Reading a nanobody interface on a Clostridium MazG-like protein

The target is a MazG-like family protein from Clostridium: MENNQDLKIMVDDIEMLLDGILLSGVSVTLGGTLREVNRLAVSCDKFGLKEGASMLFKLEEALKMKRHSLNFDLDEVVKILAVLGSYVSLIKDKMKKL

The starting binder is a nanobody: QVQLQESGGGLVQAGGSLRLSCAVSGIAVSELVAYWYRQAPGKQRELVAIIFIPGRKVYADSAKGRFTISRDNTKNTVYLQMDNLKPEDTAVYYCNAVRNDVLYWGQGTQVTVSS

Predicted starting complex, target first:
């Protein structure tokens, strides 16, 4: 069961998160950012958006590698952000009434 | 099969303009997320601009108001229009694309902005 307003807020929050990560150049990811990624991943899962949740969990893992400074893969993070950004855009388009 | 070929780089005076092109073969540009990043000597790669499916654009602060990313489905090409260029824009610019969890990249094109 989905509340359309709650879903819209969550999707807008995800978009804002992705844009913030992109604008920071991925180089200044903070612990607060990781907590927000996890929160939105869990929220996506609760809304039944399994693909979105999976991508956000993958993003969380990739950003954790950056904090350890071991095997960080910038290309992997940008790839996840690219796919998530398009996913969010498509959901927002579908949420618009015709 | 899929190839990204950048062109349009070169030497330009500060305040000038360049348009970078990223010709795509093997896949339609409408099916991919495209982005430009740049790397100057001794610096980390910097995302410059990204265009999502179906068309939302995001720019780095250093690029906002001066650079425009776009794609032309007829020519199957991604563009980066760069206006009011500054010496700090000097870098190798790379075109990248993502489709279905697969990353494609180009070889890069040099942009040099003189004072």
């Amino acid at each position: 069961m989905e509340n359309n307003q709650d879903l819209k807020i969550m999707v807008d929050d995800i978009e804002m998160l992705l844009d913030g990560i992109l604008l920071s150049g991925v180089s200044v990811t903070l612990g607060g950012t990781l907590r927000e990624v996890n929160r939105l991943a869990v929220s996506c899962d609760k809304f039944g958006l399994k693909e979105g949740a999976s991508m956000l969990f993958k993003l969380e893992e990739a950003l954790k590698m950056k904090r350890h400074s071991l095997n960080f893969d910038l290309d992997e993070v940008v790839k996840i952000l690219a796919v998530l950004g398009s996913y969010v855009s498509l959901i927002k388009d579908k949420m618009k009434k015709l | 099969q899929v190839q990204l070929q950048e062109s349009g780089g070169g030497l330009v005076q500060a305040g000038g303009s360049l348009r970078l092109s990223c010709a795509v073969s093997g896949i339609a540009v409408s099916e991919l997320v495209a982005y430009w990043y740049r790397q100057a000597p001794g610096k980390q790669r910097e995302l410059v601009a990204i265009i999502f499916i179906p068309g939302r654009k995001v720019y780095a602060d250093s690029a906002k108001g001066r650079f425009t990313i776009s794609r032309d489905n007829t020519k199957n090409t991604v563009y980066l229009q760069m206006d009011n260029l500054k010496p700090e824009d000097t870098a190798v610019y790379y075109c990248n694309a993502v489709r279905n969890d697969v990353l494609y990249w180009g070889q890069g094109t040099q942009v040099t902005v003189s004072s």

The site is helical, with target residues Glu15, Asp19, Leu22 and Leu23 on one stretch and Asp75 through Asp93 on another. All structures and binding outcomes here are predictions from modeled complexes, not measurements. Numbering is sequential along each chain, without an antibody scheme. Every edit is made in the binder, and each mutant is compared with the template, the best design so far.

The first mutant is I53Y+V58P, in CDR2. Ile53's backbone hydrogen-bonds to target Ser86, and Val58 packs against target Leu23. The resulting binder is predicted to be looser than the template. Tyr53 touches Ser86 without the hydrogen bond, and Pro58 has no steady contact. These losses probably outweigh new framework contacts with target Lys66 and Val78.

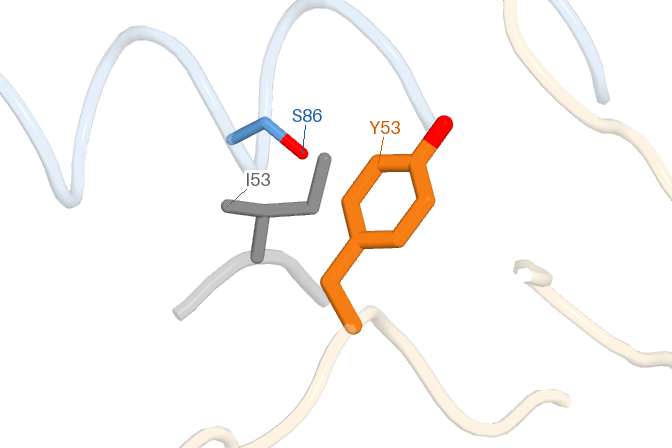
I53Y beside target Ser86, with the old side chain gray, the new one orange and target residues blue. Here and below, any dashes link polar atoms that lie close in one sampled model; a bond that most other predictions lack is treated as absent in the text.

Y35E+F52E replaces CDR1's Tyr35, on target Val78, and CDR2's Phe52, on target Ala82 and Gly85. Once these edits are introduced, the predicted interaction weakens sharply. The mutant cannot be placed reliably, plausibly because burying carboxylates against nonpolar surface is costly.

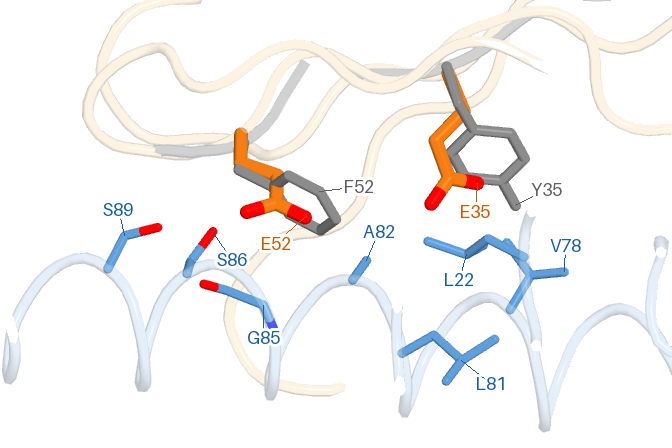
F52E and Y35E laid onto the template's pose, near target Val78, Ala82 and Gly85.

R56K changes the CDR2 arginine that forms salt bridges with target Glu15 and Asp19. The prediction: likely on par with the template. Lysine keeps both bridges, suggesting that positive charge matters more than arginine's shape. The edit is not carried forward.

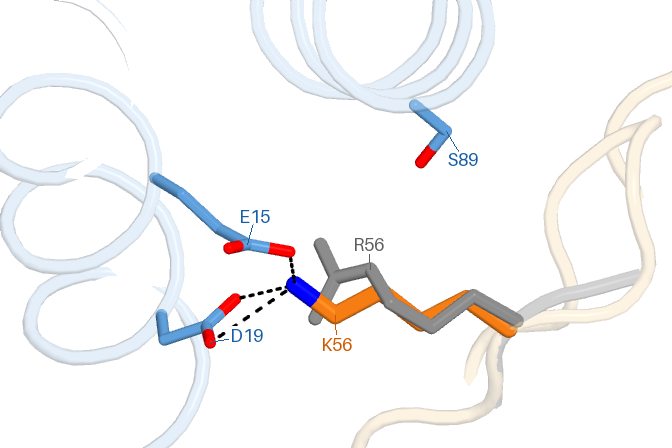
R56K with target Glu15, Asp19 and Ser89.

P54Y+V98M alters Pro54, which grazes target Ser89 and Asp93, and CDR3's Val98, which rests on target Lys79 and Ala82. This mutant's predicted grip is far looser than before. No dependable pose emerges; either larger side chain might crowd the helix.

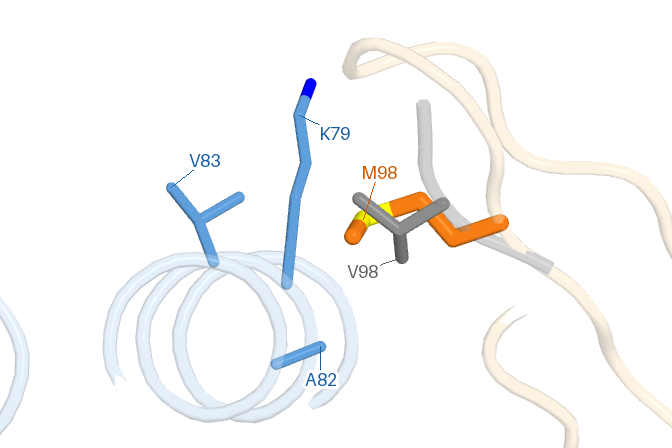
V98M with target Lys79, Ala82 and Val83.

F52T+P54H replaces the ring over target Ala82 and Gly85 and the proline near target Ser89. Modeled binding shows a large loss relative to the template. The pose is again uncertain. Threonine may be too small to cover the patch, though histidine could also be responsible.

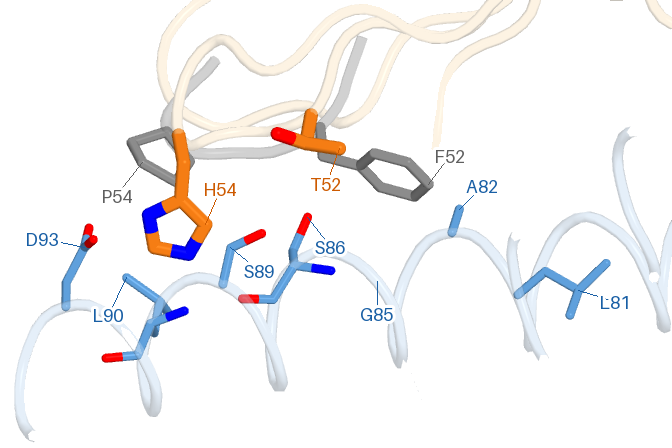
F52T and P54H laid onto the template's pose, near target Ala82, Gly85, Ser89 and Asp93.

V58L lengthens the side chain that meets target Leu23. The resulting binder is predicted to be tighter and becomes the template. Leu58 reaches target Asp19 and Leu22 as well as Leu23. That wider coverage probably explains the gain, even though binder Arg45 loses its packing against target Leu74.

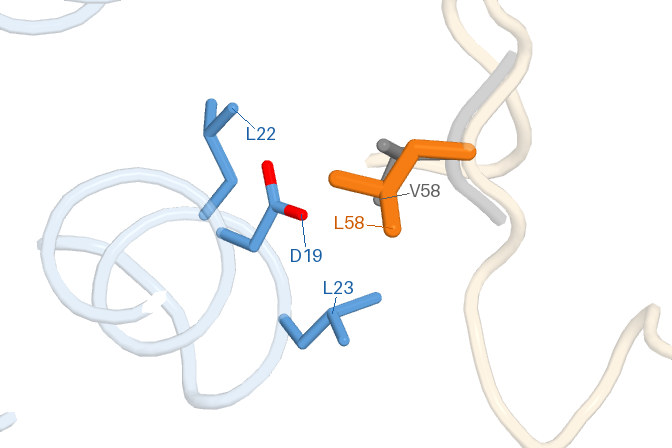
V58L with target Asp19, Leu22 and Leu23.

L58I+N100F changes that leucine, on target Asp19, Leu22 and Leu23, and CDR3's Asn100, which brushes target Val83. With these edits, the predicted interaction weakens. Ile58 misses Leu23, while Phe100 still only brushes Val83. Isoleucine's branch near the backbone may fit less well, but its effect is not isolated.

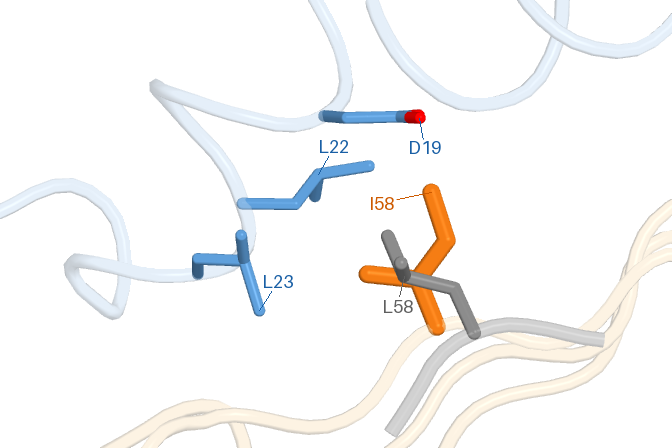
L58I with target Asp19, Leu22 and Leu23.

Y35P+F52Y edits the rings on target Val78 and on target Ala82 and Gly85, respectively. The prediction: likely level with the template, which stays. Pro35 loses steady contact, while Tyr52 keeps phenylalanine's partners. Both edits may be tolerated, or a loss may cancel a gain.

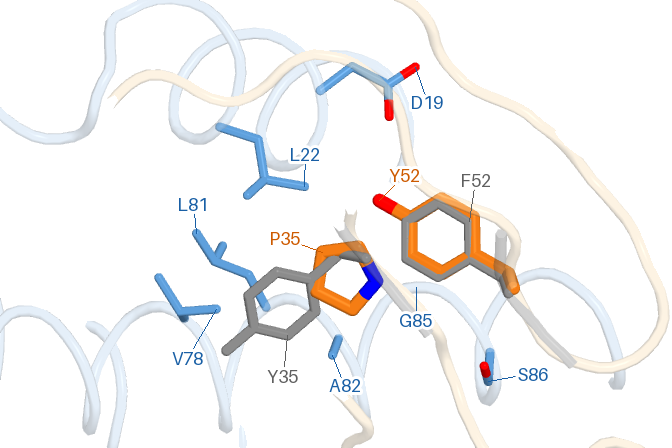
F52Y and Y35P with target residues including Val78, Ala82 and Gly85.

N100G removes the side chain that skims target Val83. The mutant's predicted grip is no tighter or looser, and the template is unchanged. Glycine also just skims Val83, so the asparagine seems to contribute little.

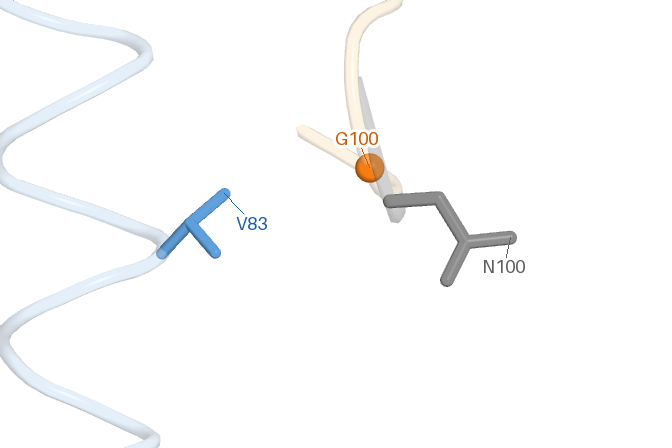
N100G beside target Val83.

F52Y+L103M changes Phe52, on target Ala82 and Gly85, and CDR3's Leu103, on target Asp75. Modeled binding shows a gain, and both edits enter the template. Tyr52 adds target Ser86, and Met103 adds target Lys79. Binder Ile50 also settles against target Leu22, and Pro54 against Ser86. Broader packing is the likely reason, though neither edit can be credited alone.

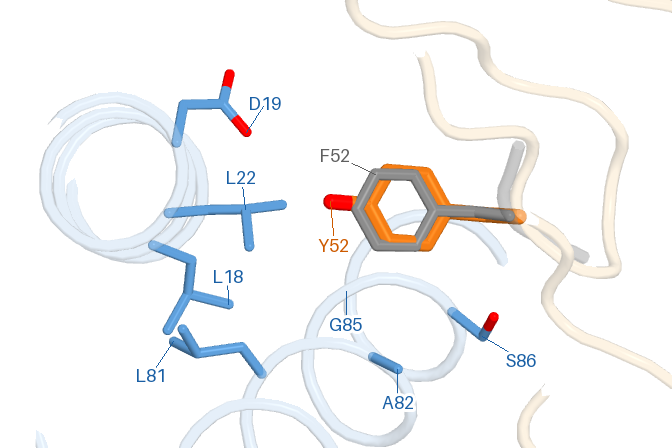
F52Y with target residues including Ala82, Gly85 and Ser86.

Y52N+D101E replaces Tyr52, on target Ala82, Gly85 and Ser86, and CDR3's Asp101, which holds target Lys79 through a backbone hydrogen bond and a salt bridge. The resulting binder is predicted to be far looser, with no reliable pose. Since glutamate retains the charge, the missing ring is the stronger suspect, though the longer acid could also misfit.

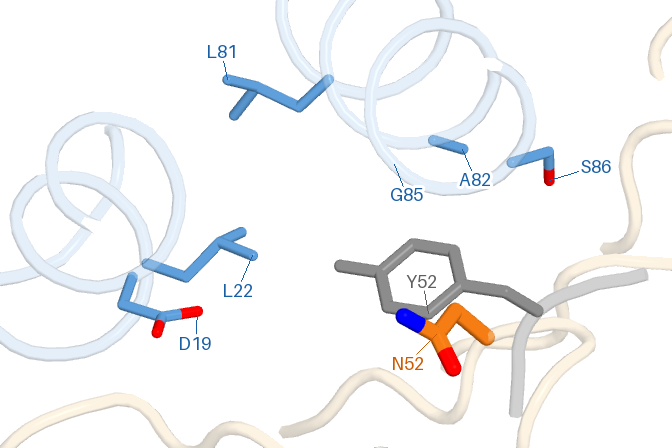
Y52N with target residues including Ala82, Gly85 and Ser86.

Y52L+Y59F changes the same Tyr52 and also Tyr59, which lightly touches target Leu23. Once they are introduced, the predicted interaction weakens greatly. The binder shifts, leaving Leu52 scarcely touching target Ala82 and Phe59 grazing target Leu22 and Leu23. Binder Leu47 leaves Leu22, and Ile53 and Pro54 lose target Ser86. Hydrophobicity alone seems insufficient at 52: glycine has no side chain, so target Gly85 may offer a flat spot that suits a ring.

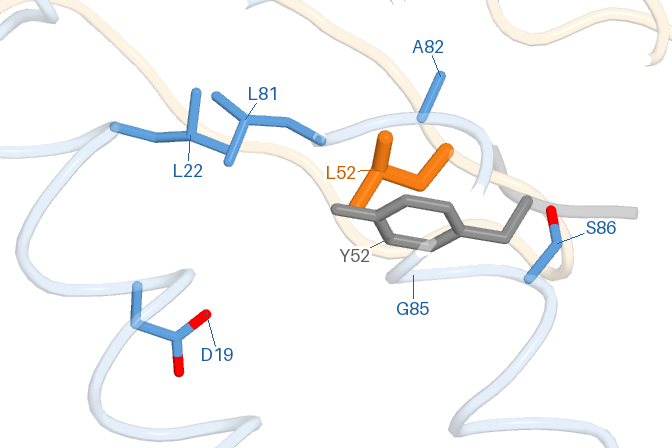
Y52L with target residues including Leu22, Ala82, Gly85 and Ser86.

V33L+P54N edits CDR1's Val33, on target Ala82, and Pro54, now lying against target Ser86, Ser89 and Leu90. The prediction: likely a much poorer binder. Leu33 keeps Ala82 and Asn54 hydrogen-bonds to Ser89, but binder Tyr52 loses Gly85 and Ser86, and Ile53 loses its backbone hydrogen bond. Extra bulk at 33 or the loss of proline's rigidity may unseat CDR2.

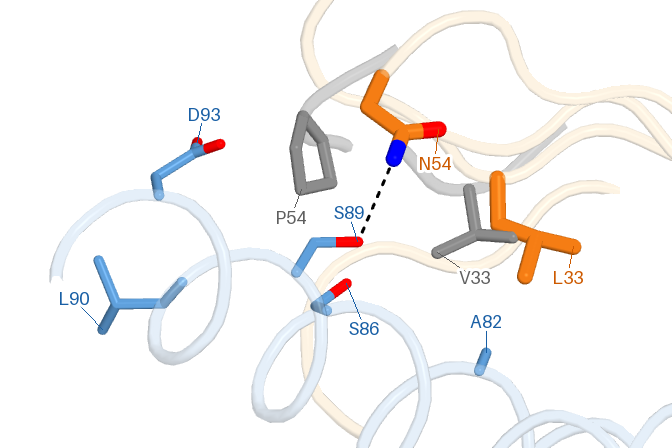
P54N and V33L with target residues including Ala82, Ser86, Ser89 and Leu90.

L58V restores valine where leucine currently meets target Asp19 and Leu23. This mutant's predicted grip is far looser than before. Val58 reaches only Leu23. Together with V58L, this single edit supports the idea that leucine's reach matters.

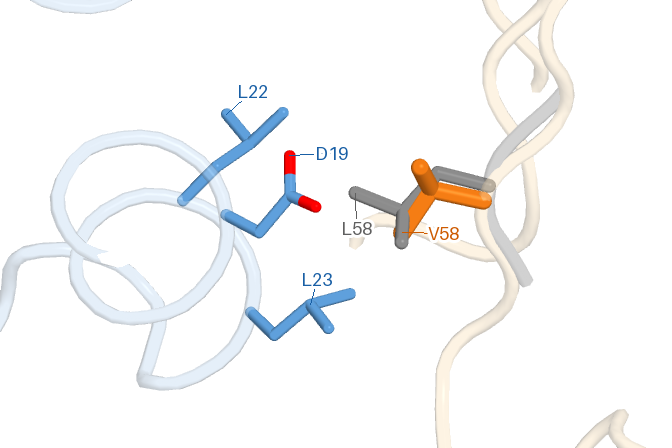
L58V with target Asp19, Leu22 and Leu23.

Y35M+N100G changes Tyr35, on target Val78, and Asn100, at the fringe of target Val83. Modeled binding shows a gain, and both edits join the template. Met35 keeps Val78, while Gly100 grazes target Lys79 and Val83. N100G alone was neutral on an earlier template, which points tentatively to methionine. Its flexible chain may fit Val78 better, but the contacts do not explain the gain.

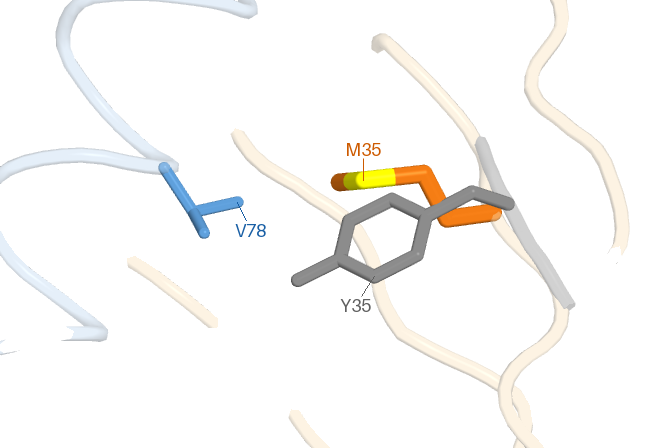
Y35M beside target Val78.

Y52D+L58D replaces Tyr52, on target Gly85 and Ser86, and Leu58, on target Asp19 and Leu23. The resulting binder is predicted to be far looser and cannot be placed with confidence. Both edits trade packing surface for negative charge, which target Asp19 probably repels.

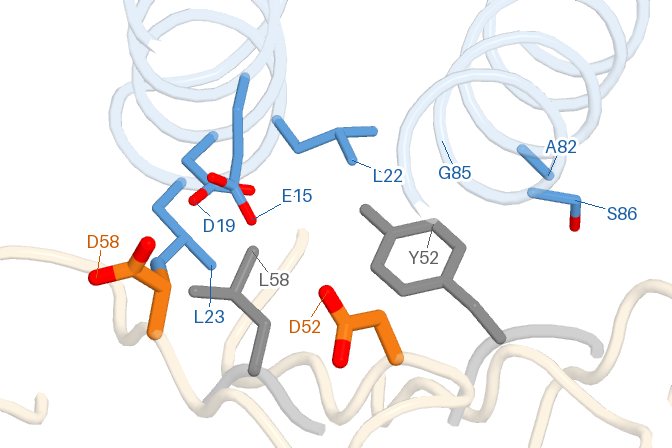
Y52D and L58D laid out with target residues including Asp19, Leu23, Gly85 and Ser86.

The best design carries Y35M+F52Y+V58L+N100G+L103M. It has a confidently modeled interface and is predicted to bind far better than the start: QVQLQESGGGLVQAGGSLRLSCAVSGIAVSELVAMWYRQAPGKQRELVAIIYIPGRKLYADSAKGRFTISRDNTKNTVYLQMDNLKPEDTAVYYCNAVRGDVMYWGQGTQVTVSS

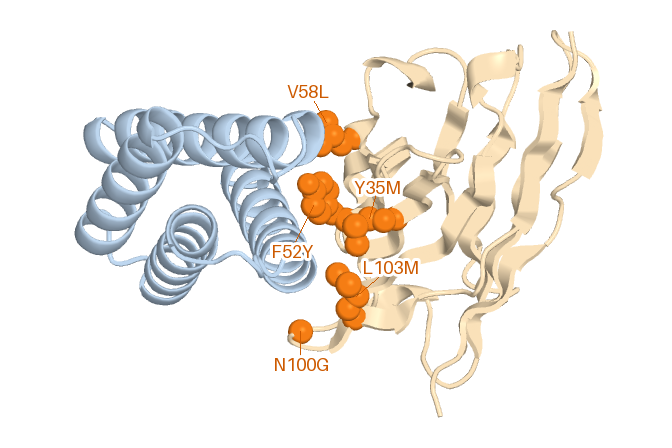
The final complex, with the target pale blue, the binder pale orange and side chains that differ from the start as orange spheres.

For this target, the predictions favor an aromatic ring at binder position 52 over target Gly85, and leucine at 58 spanning target Asp19 and Leu23. They favor keeping Ile53's backbone hydrogen bond to target Ser86, with Pro54 alongside. Either arginine or lysine at 56 suits target Glu15 and Asp19.

Around this core, the favored design sets Val33 and Val98 against target Ala82, Leu47 and Ile50 against target Leu22, and Met35 and Met103 against target Val78. Binder Arg45 pairs with target Asp75, and Asp101's backbone with target Lys79, although these contacts were never tested separately. Position 100 appears to need no side chain.

The predictions argue against shortening Leu58, removing the ring at 52, replacing Pro54 or putting acids at 35, 52 or 58. Apart from the shortening, these warnings rest on paired edits and are less certain.